Target, a high-potential iron-sulfur protein from Gammaproteobacteria: MEPDQSTGEQPTESSAADADADAADAQAGSQDASANETQPKLSEDSPQAKRLAYVHDADDVIASEQPRYEEGQQCTNCQLYQGTPDDEWAGCPLFAGKLVKGTGWCNAYAPRSG

Starting design, a 68-residue minibinder: GPVDQLIRLLRNKFSPEDPPFIPILETAVEMVSPDKRQELLDILKSKDPSKASEDDKKKFYEALKKLQ

Backbone model:
Amino acid sequence: MEPDQSTGEQPTESSAADADADAADAQAGSQDASANETQPKLSEDSPQAKRLAYVHDADDVIASEQPRYEEGQQCTNCQLYQGTPDDEWAGCPLFAGKLVKGTGWCNAYAPRSG
Amino acid sequence: GPVDQLIRLLRNKFSPEDPPFIPILETAVEMVSPDKRQELLDILKSKDPSKASEDDKKKFYEALKKLQ
Repeated sequence: MEPDQSTGEQPTESSAADADADAADAQAGSQDASANETQPKLSEDSPQAKRLAYVHDADDVIASEQPRYEEGQQCTNCQLYQGTPDDEWAGCPLFAGKLVKGTGWCNAYAPRSG
Repeated sequence: GPVDQLIRLLRNKFSPEDPPFIPILETAVEMVSPDKRQELLDILKSKDPSKASEDDKKKFYEALKKLQ
């Protein structure tokens, strides 16, 4: 029997705290730049996407070129997808700083077994 | 940061034969700062790629070479 290391997790605070505004100290209004805009969507033409054969729509996968592809695979059911199945776009650690589309696919797809 | 998340996945979640391992490793090698390079190298030295495909073994050893 192996011990499992589950959880213990961080308790979540329930109060709708108000202390979040530090980050917004004046970004409203001017916008130049820099910084922390919303994350951009991954482009299928970017080098990162091409390296992993990422497409925004799993129906665009060419099965003869991607033998690991099986029908039904997409980011929303991939182990690495950082959103819920209801999120059309969410993060993926393979494409840091960019959002992937939930209907997409790439050749590093990792099914959630379960 | 994002590099730390990749390093944790390589250390704790995936083995070299798992399909996401090599893509995560190559991304981490591109992003790693000199301060984290030794940590990534130590992780790779603790992993056994012998069950990975021939292509993935080659990529594993190329990443090791880049980090040394």

The target site lies mostly in loops. It offers nonpolar surface at Leu80, Pro93, Leu94 and Ala96, a stretch from Asn107 to Ser113, and polar side chains at Arg68, Gln79 and Gln82. A helix contributes Arg51 and Leu52. Initially, Pro2 and Leu6 in the binder's first helix rest on target Ala96 and Pro93, while Pro20, Pro23 and Ile24 in its second helix meet Ala110, Ala108 and Leu94, respectively. All structures and binding changes here are computed predictions, not observations.

## Round 1: Positions 14, 20, 23 and 24

The binder receives tyrosine in place of Phe14, leucine in place of both Pro20 and Ile24, and tryptophan in place of Pro23. The combination is predicted to impair binding. No reliable pose emerges, so new contacts cannot be assessed. Enlarging both prolines may crowd the target's Ala108 and Ala110, but no single mutation can be blamed. The starting sequence remains the working design.

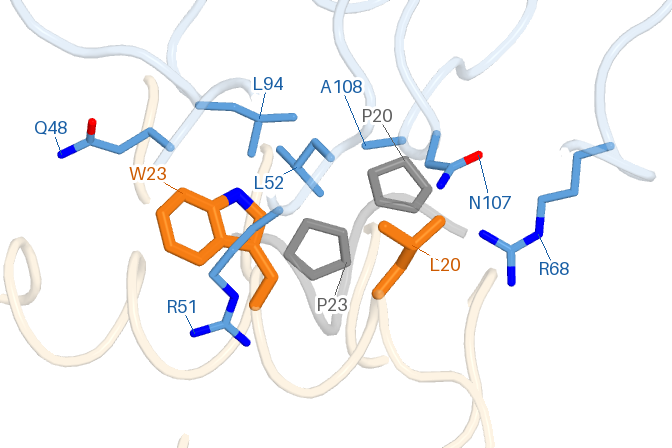
Tryptophan in place of Pro23 and leucine in place of Pro20 near target Leu52, Arg68, Asn107 and Ala108, with old side chains gray, new ones orange and target residues blue. Only one of the repeated predictions is pictured each time, with dashes for its possible hydrogen bonds; the description keeps to bonds found in a majority of the models.

## Round 2: Position 27

With valine in place of Thr27, in the second helix, predicted binding is essentially unchanged. Threonine only grazes target Leu94, whereas valine packs against it. Exchanging a hydroxyl for a methyl suits a nonpolar neighbor, but brings no clear benefit alone and is not kept.

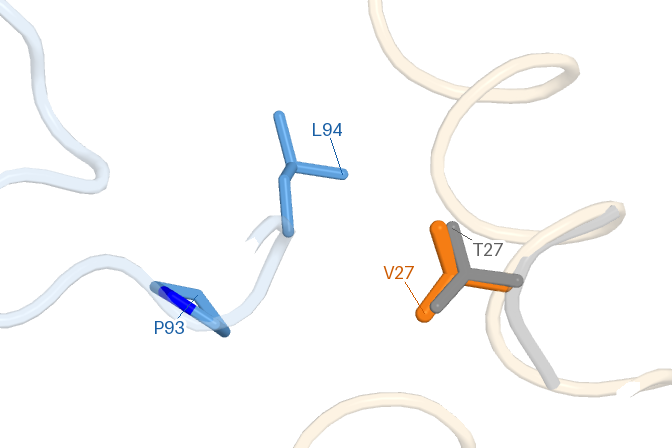
Valine in place of Thr27, beside target Pro93 and Leu94.

## Round 3: Positions 9, 13, 27 and 32

This round combines phenylalanine in place of Leu9, arginine in place of Lys13, valine in place of Thr27 and alanine in place of Val32. Together they are predicted to improve binding, and all enter the working design.

In the first helix, where Leu9 and Lys13 had no stable contacts, Phe9 packs against target Gln79 and Leu80, and Arg13 hydrogen-bonds to Gln79. Val27 meets target Leu52 and Leu94, and the binder's Ile24 gains Leu80. Loop position 32 stays out of contact. Broader nonpolar packing and the new hydrogen bond plausibly help, although the credit cannot be divided.

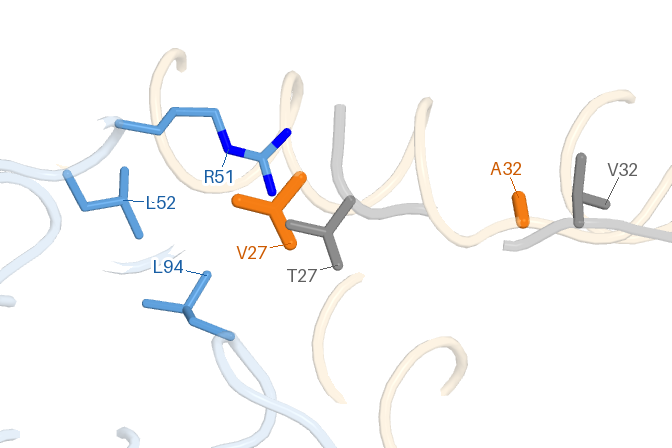
Valine in place of Thr27 and alanine in place of Val32, with target Arg51, Leu52 and Leu94.

## Round 4: Position 23

Asparagine in place of Pro23 is predicted to impair binding. Like proline, it packs on target Ala108, and it adds contact with Leu52 and hydrogen bonds to Asn107, including its backbone. The binder's Asp56 also gains a salt bridge to target Arg68. More contacts need not mean a better interface: the amide must give up water to make its bonds, and proline's rigidity is lost. Pro23 stays.

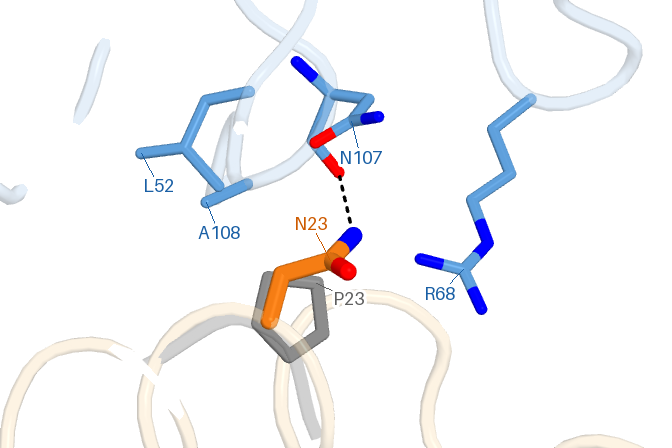
Asparagine in place of Pro23, among target Leu52, Arg68, Asn107 and Ala108.

## Round 5: Position 23

Valine in place of Pro23 is also predicted to impair binding. Both residues are small and nonpolar, and both pack on target Ala108, so the contacts do not explain the difference. Proline's ring may shape the early part of the second helix in a way that neither valine nor asparagine can. The working design is unchanged.

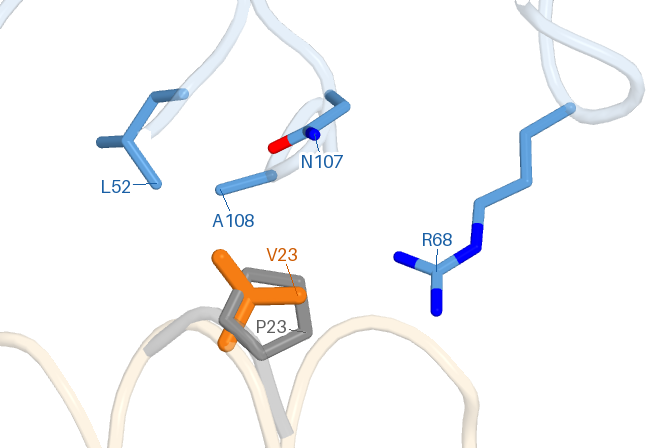
Valine in place of Pro23, with target Leu52, Arg68, Asn107 and Ala108.

## Round 6: Position 9

Putting valine in place of Phe9 is predicted to improve binding, and the mutation is carried forward. Valine keeps the contact with target Leu80 but gives up Gln79, while the binder's Asp56, in the fourth helix, forms a salt bridge with target Arg68. A compact side chain may let the binder settle more comfortably. The bridge is no guarantee of improvement, since it also appears in round 4.

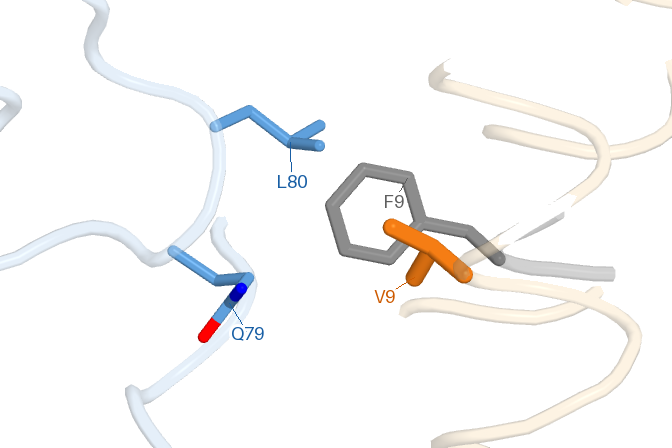
Valine in place of Phe9, beside target Gln79 and Leu80.

## Round 7: Position 23

Asparagine in place of Pro23, now alongside Val9, is again predicted to impair binding. It hydrogen-bonds to target Asn107 and packs against Asn107 and Ala108, but the binder's Pro20 loses its contact with Tyr109. The polar bonds apparently fail to compensate for removing proline in either background, and Pro23 is retained.

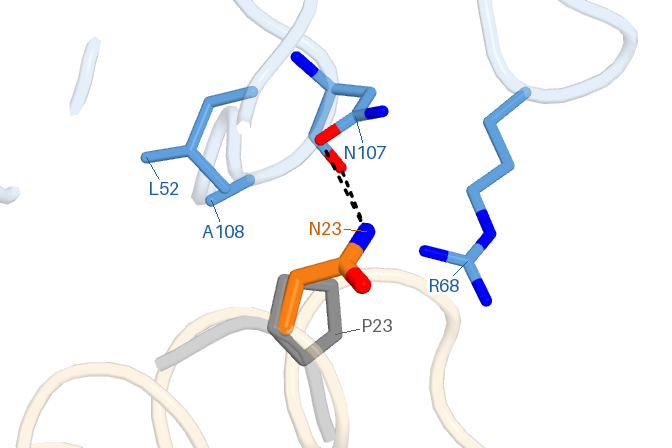
Asparagine in place of Pro23 in the Val9 design, near target Leu52, Arg68, Asn107 and Ala108.

## Round 8: Position 14

Leucine in place of Phe14 is predicted to impair binding severely. From the loop between the first two helices, the phenyl ring now rests on target Ala110, whereas leucine finds no lasting partner. Hydrophobic character alone seems insufficient without the ring's reach and flat face. The mutation is dropped.

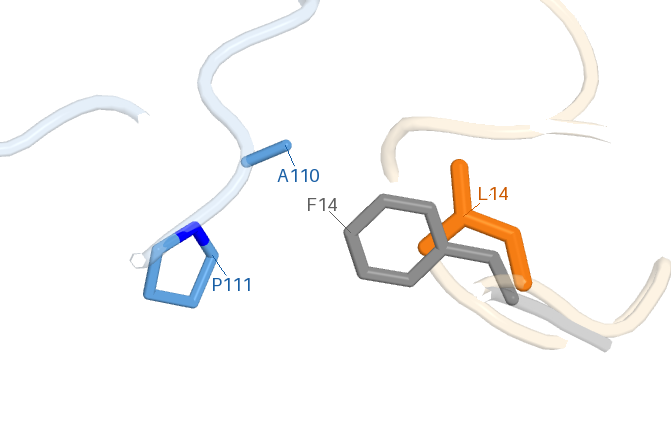
Leucine in place of Phe14, with target Ala110 and Pro111.

## Round 9: Position 21

Tyrosine in place of Phe21 leaves predicted binding about the same. Neither side chain at this second-helix position engages the target steadily, so the added hydroxyl has no evident partner there. The neighboring Pro20 trades target Tyr109 for Ala108. The working design keeps Phe21.

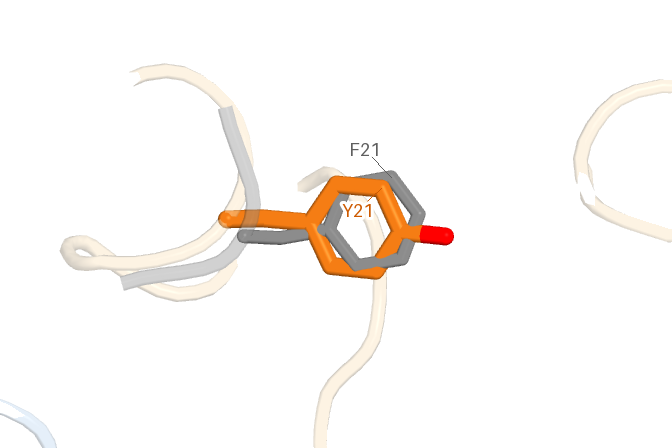
Tyrosine in place of Phe21, with no target residue close enough to show.

## Round 10: Positions 5, 6, 13 and 23

The mutations are lysine in place of Gln5, phenylalanine in place of Leu6, glutamate in place of Arg13 and aspartate in place of Pro23. This set is predicted to impair binding greatly, and none is kept.

The pose shifts. Gln5 had hydrogen-bonded to target Gln82 and packed on Pro93, but lysine bonds to the backbone of Gln79 instead. Phe6 retains leucine's partners, Leu80, Pro93 and Leu94. Glu13 loses arginine's hydrogen bond to Gln79 and contact with Ser113, and merely brushes Arg68. Asp23 leaves Ala108 for Leu52 and a salt bridge with Arg51.

Elsewhere, the binder's Pro2, Phe14 and Pro19 lose their holds on target Ala96, Ala110 and Arg68, respectively. The new contacts appear to be a poor exchange for the old arrangement, though no mutation is isolated as the cause.

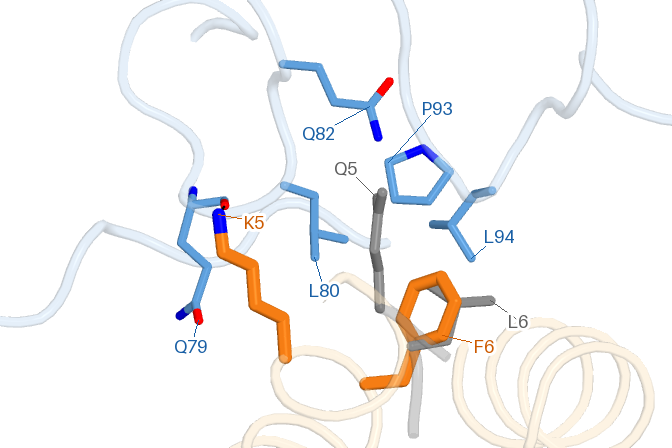
Phenylalanine in place of Leu6 and lysine in place of Gln5, with target Gln79, Leu80, Gln82, Pro93 and Leu94.

## Round 11: Position 20

With glutamate in place of Pro20, binding is predicted to be impaired. Proline, at the start of the second helix, lies against target Tyr109 and Ala110. Glutamate instead touches Leu52 and hydrogen-bonds to Asn107, with the binder in a different pose. A flexible, charged side chain seems a poor substitute for the compact ring, so Pro20 stays.

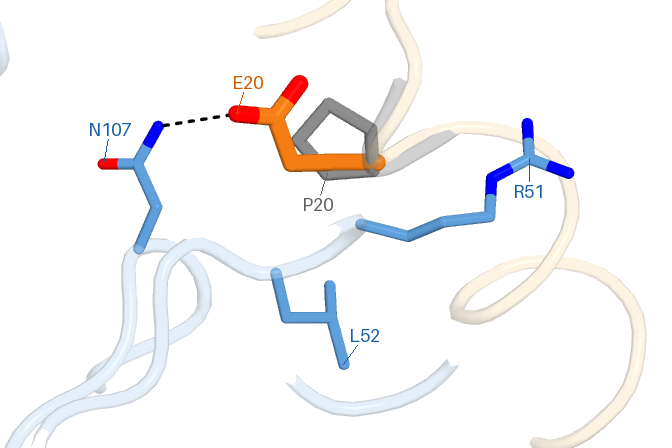
Glutamate in place of Pro20 near target Arg51, Leu52 and Asn107, with the old binder laid onto the new pose.

## Round 12: Position 6

Valine in place of Leu6 is predicted to impair binding sharply. Leucine spans target Leu80, Pro93 and Leu94, but the shorter valine misses Leu80. New contacts from the binder's Pro23 to Arg68 and Ile24 to Leu94 do not make up the loss. The patch probably needs leucine's length to fill it, and the working design retains Leu6.

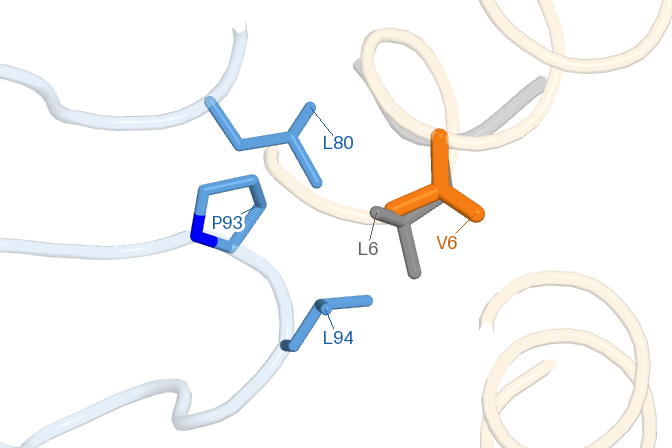
Valine in place of Leu6, against target Leu80, Pro93 and Leu94.

## Round 13: Position 20

Tyrosine in place of Pro20 is predicted to impair binding and is not adopted. It abandons target Tyr109 and Ala110 for Leu52, Arg68 and Asn107, hydrogen-bonding to the last. As the pose shifts, the binder's Gln5 and Arg8 bond to target Gln79, but Pro2 loses Ala96, Gln5 loses Pro93 and Phe14 loses Ala110. Like glutamate, tyrosine seems unable to fit where proline sits.

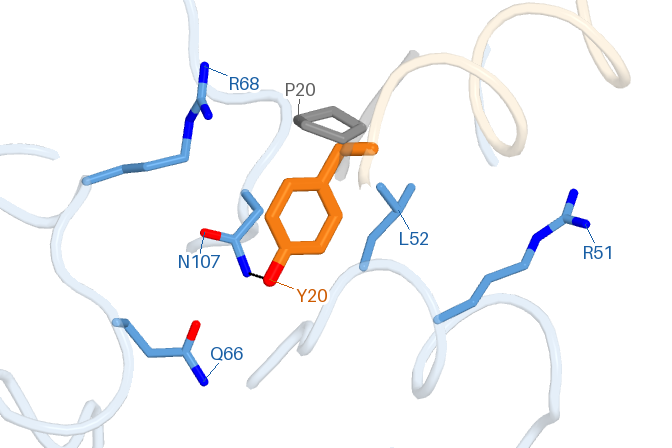
Tyrosine in place of Pro20 near target Leu52, Arg68 and Asn107, with the old binder laid onto the new pose.

## Round 14: Position 1

Serine in place of Gly1 is predicted to improve binding and joins the working design. Neither residue makes a steady target contact, although the distant binder residue Glu30 now packs against target Arg51. Serine might stabilize the start of the first helix, but the contacts offer no direct explanation.

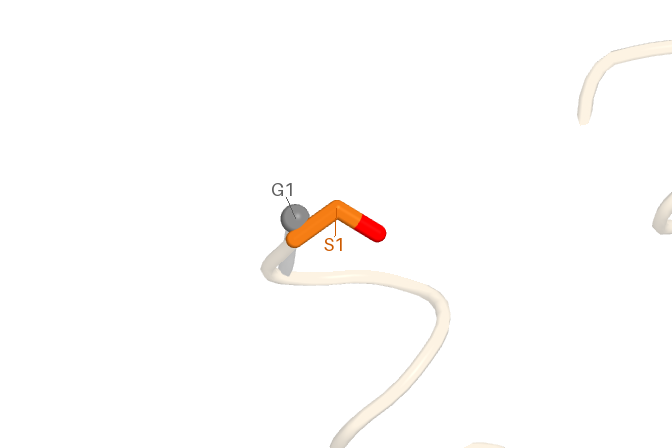
Serine in place of Gly1, with no target residue near enough to draw.

## Round 15: Position 14

In the Ser1 background, leucine in place of Phe14 is predicted to impair binding, though less severely than in round 8. Phenylalanine covers target Ala110 and Pro111, while leucine only skims Gln79. The binder's Glu26 and Glu30 also lose contact with target Arg51, suggesting that the ring helps position the wider interface. Phe14 remains.

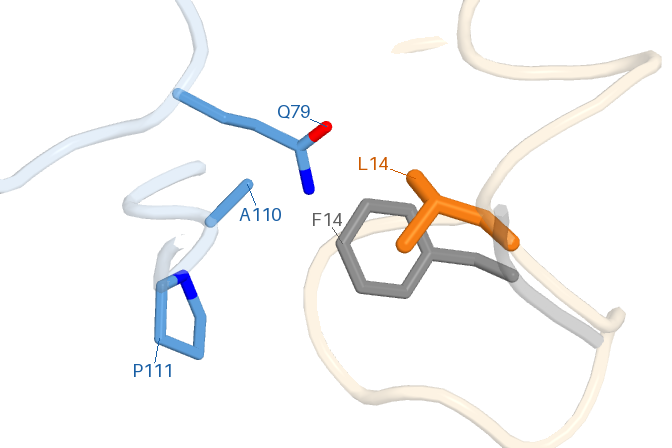
Leucine in place of Phe14 in the Ser1 design, with target Gln79, Ala110 and Pro111.

## Round 16: Position 20

Aspartate in place of Pro20 is predicted to impair binding drastically, and the working design stands. Proline packs on target Tyr109 and Ala110, whereas the variant yields no dependable pose. Burying a carboxylate there would be costly, but because uncharged tyrosine also fares poorly, proline's shape probably matters as well.

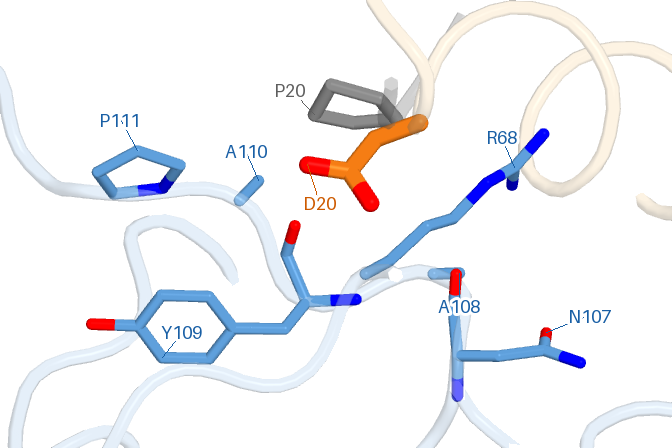
Aspartate in place of Pro20, laid onto the earlier design's pose beside target Arg68 and Asn107 through Pro111.

## The resulting design

The best design overall comes from round 14: SPVDQLIRVLRNRFSPEDPPFIPILEVAVEMASPDKRQELLDILKSKDPSKASEDDKKKFYEALKKLQ

It differs from the start at Ser1, Val9, Arg13, Val27 and Ala32. It is predicted to bind far better, and its interface is modelled with confidence.

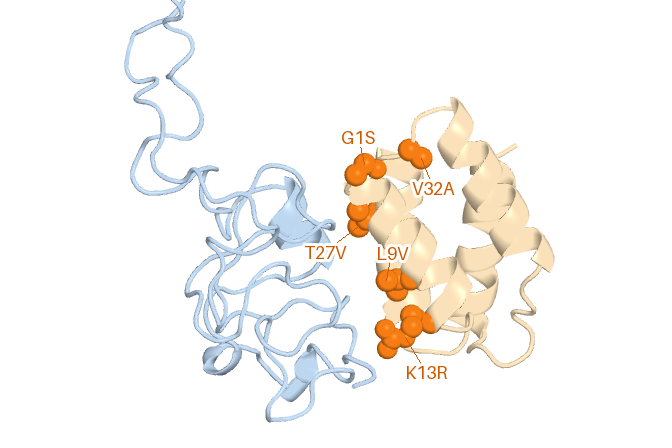
The final complex, with the target pale blue, the binder pale orange and side chains that differ from the start as orange spheres.

## What this target wants

The predictions favor well-fitted nonpolar side chains over the target's Leu52, Leu80, Pro93 and Leu94. Binder position 6 needs leucine's reach, while position 9 does better with valine than with phenylalanine. Pro2, Ile24 and Val27 extend this packing, although Val27 gives no clear gain alone. Along target residues 107 to 111, the preferred features are the aromatic ring of Phe14 and the compact prolines at 20 and 23.

Polar contacts complete the modelled interface. Binder Gln5 bonds to target Gln82, and Arg13 to Gln79 and Ser113. Glu26 and Glu30 engage target Arg51, while Pro19 and Asp56 engage Arg68. None of these is tested individually. Serine is favored over glycine at position 1, for reasons that remain uncertain.

The predictions argue against shortening Leu6, removing the ring at 14, and replacing Pro20 or Pro23, even when the replacement offers new hydrogen bonds or a salt bridge.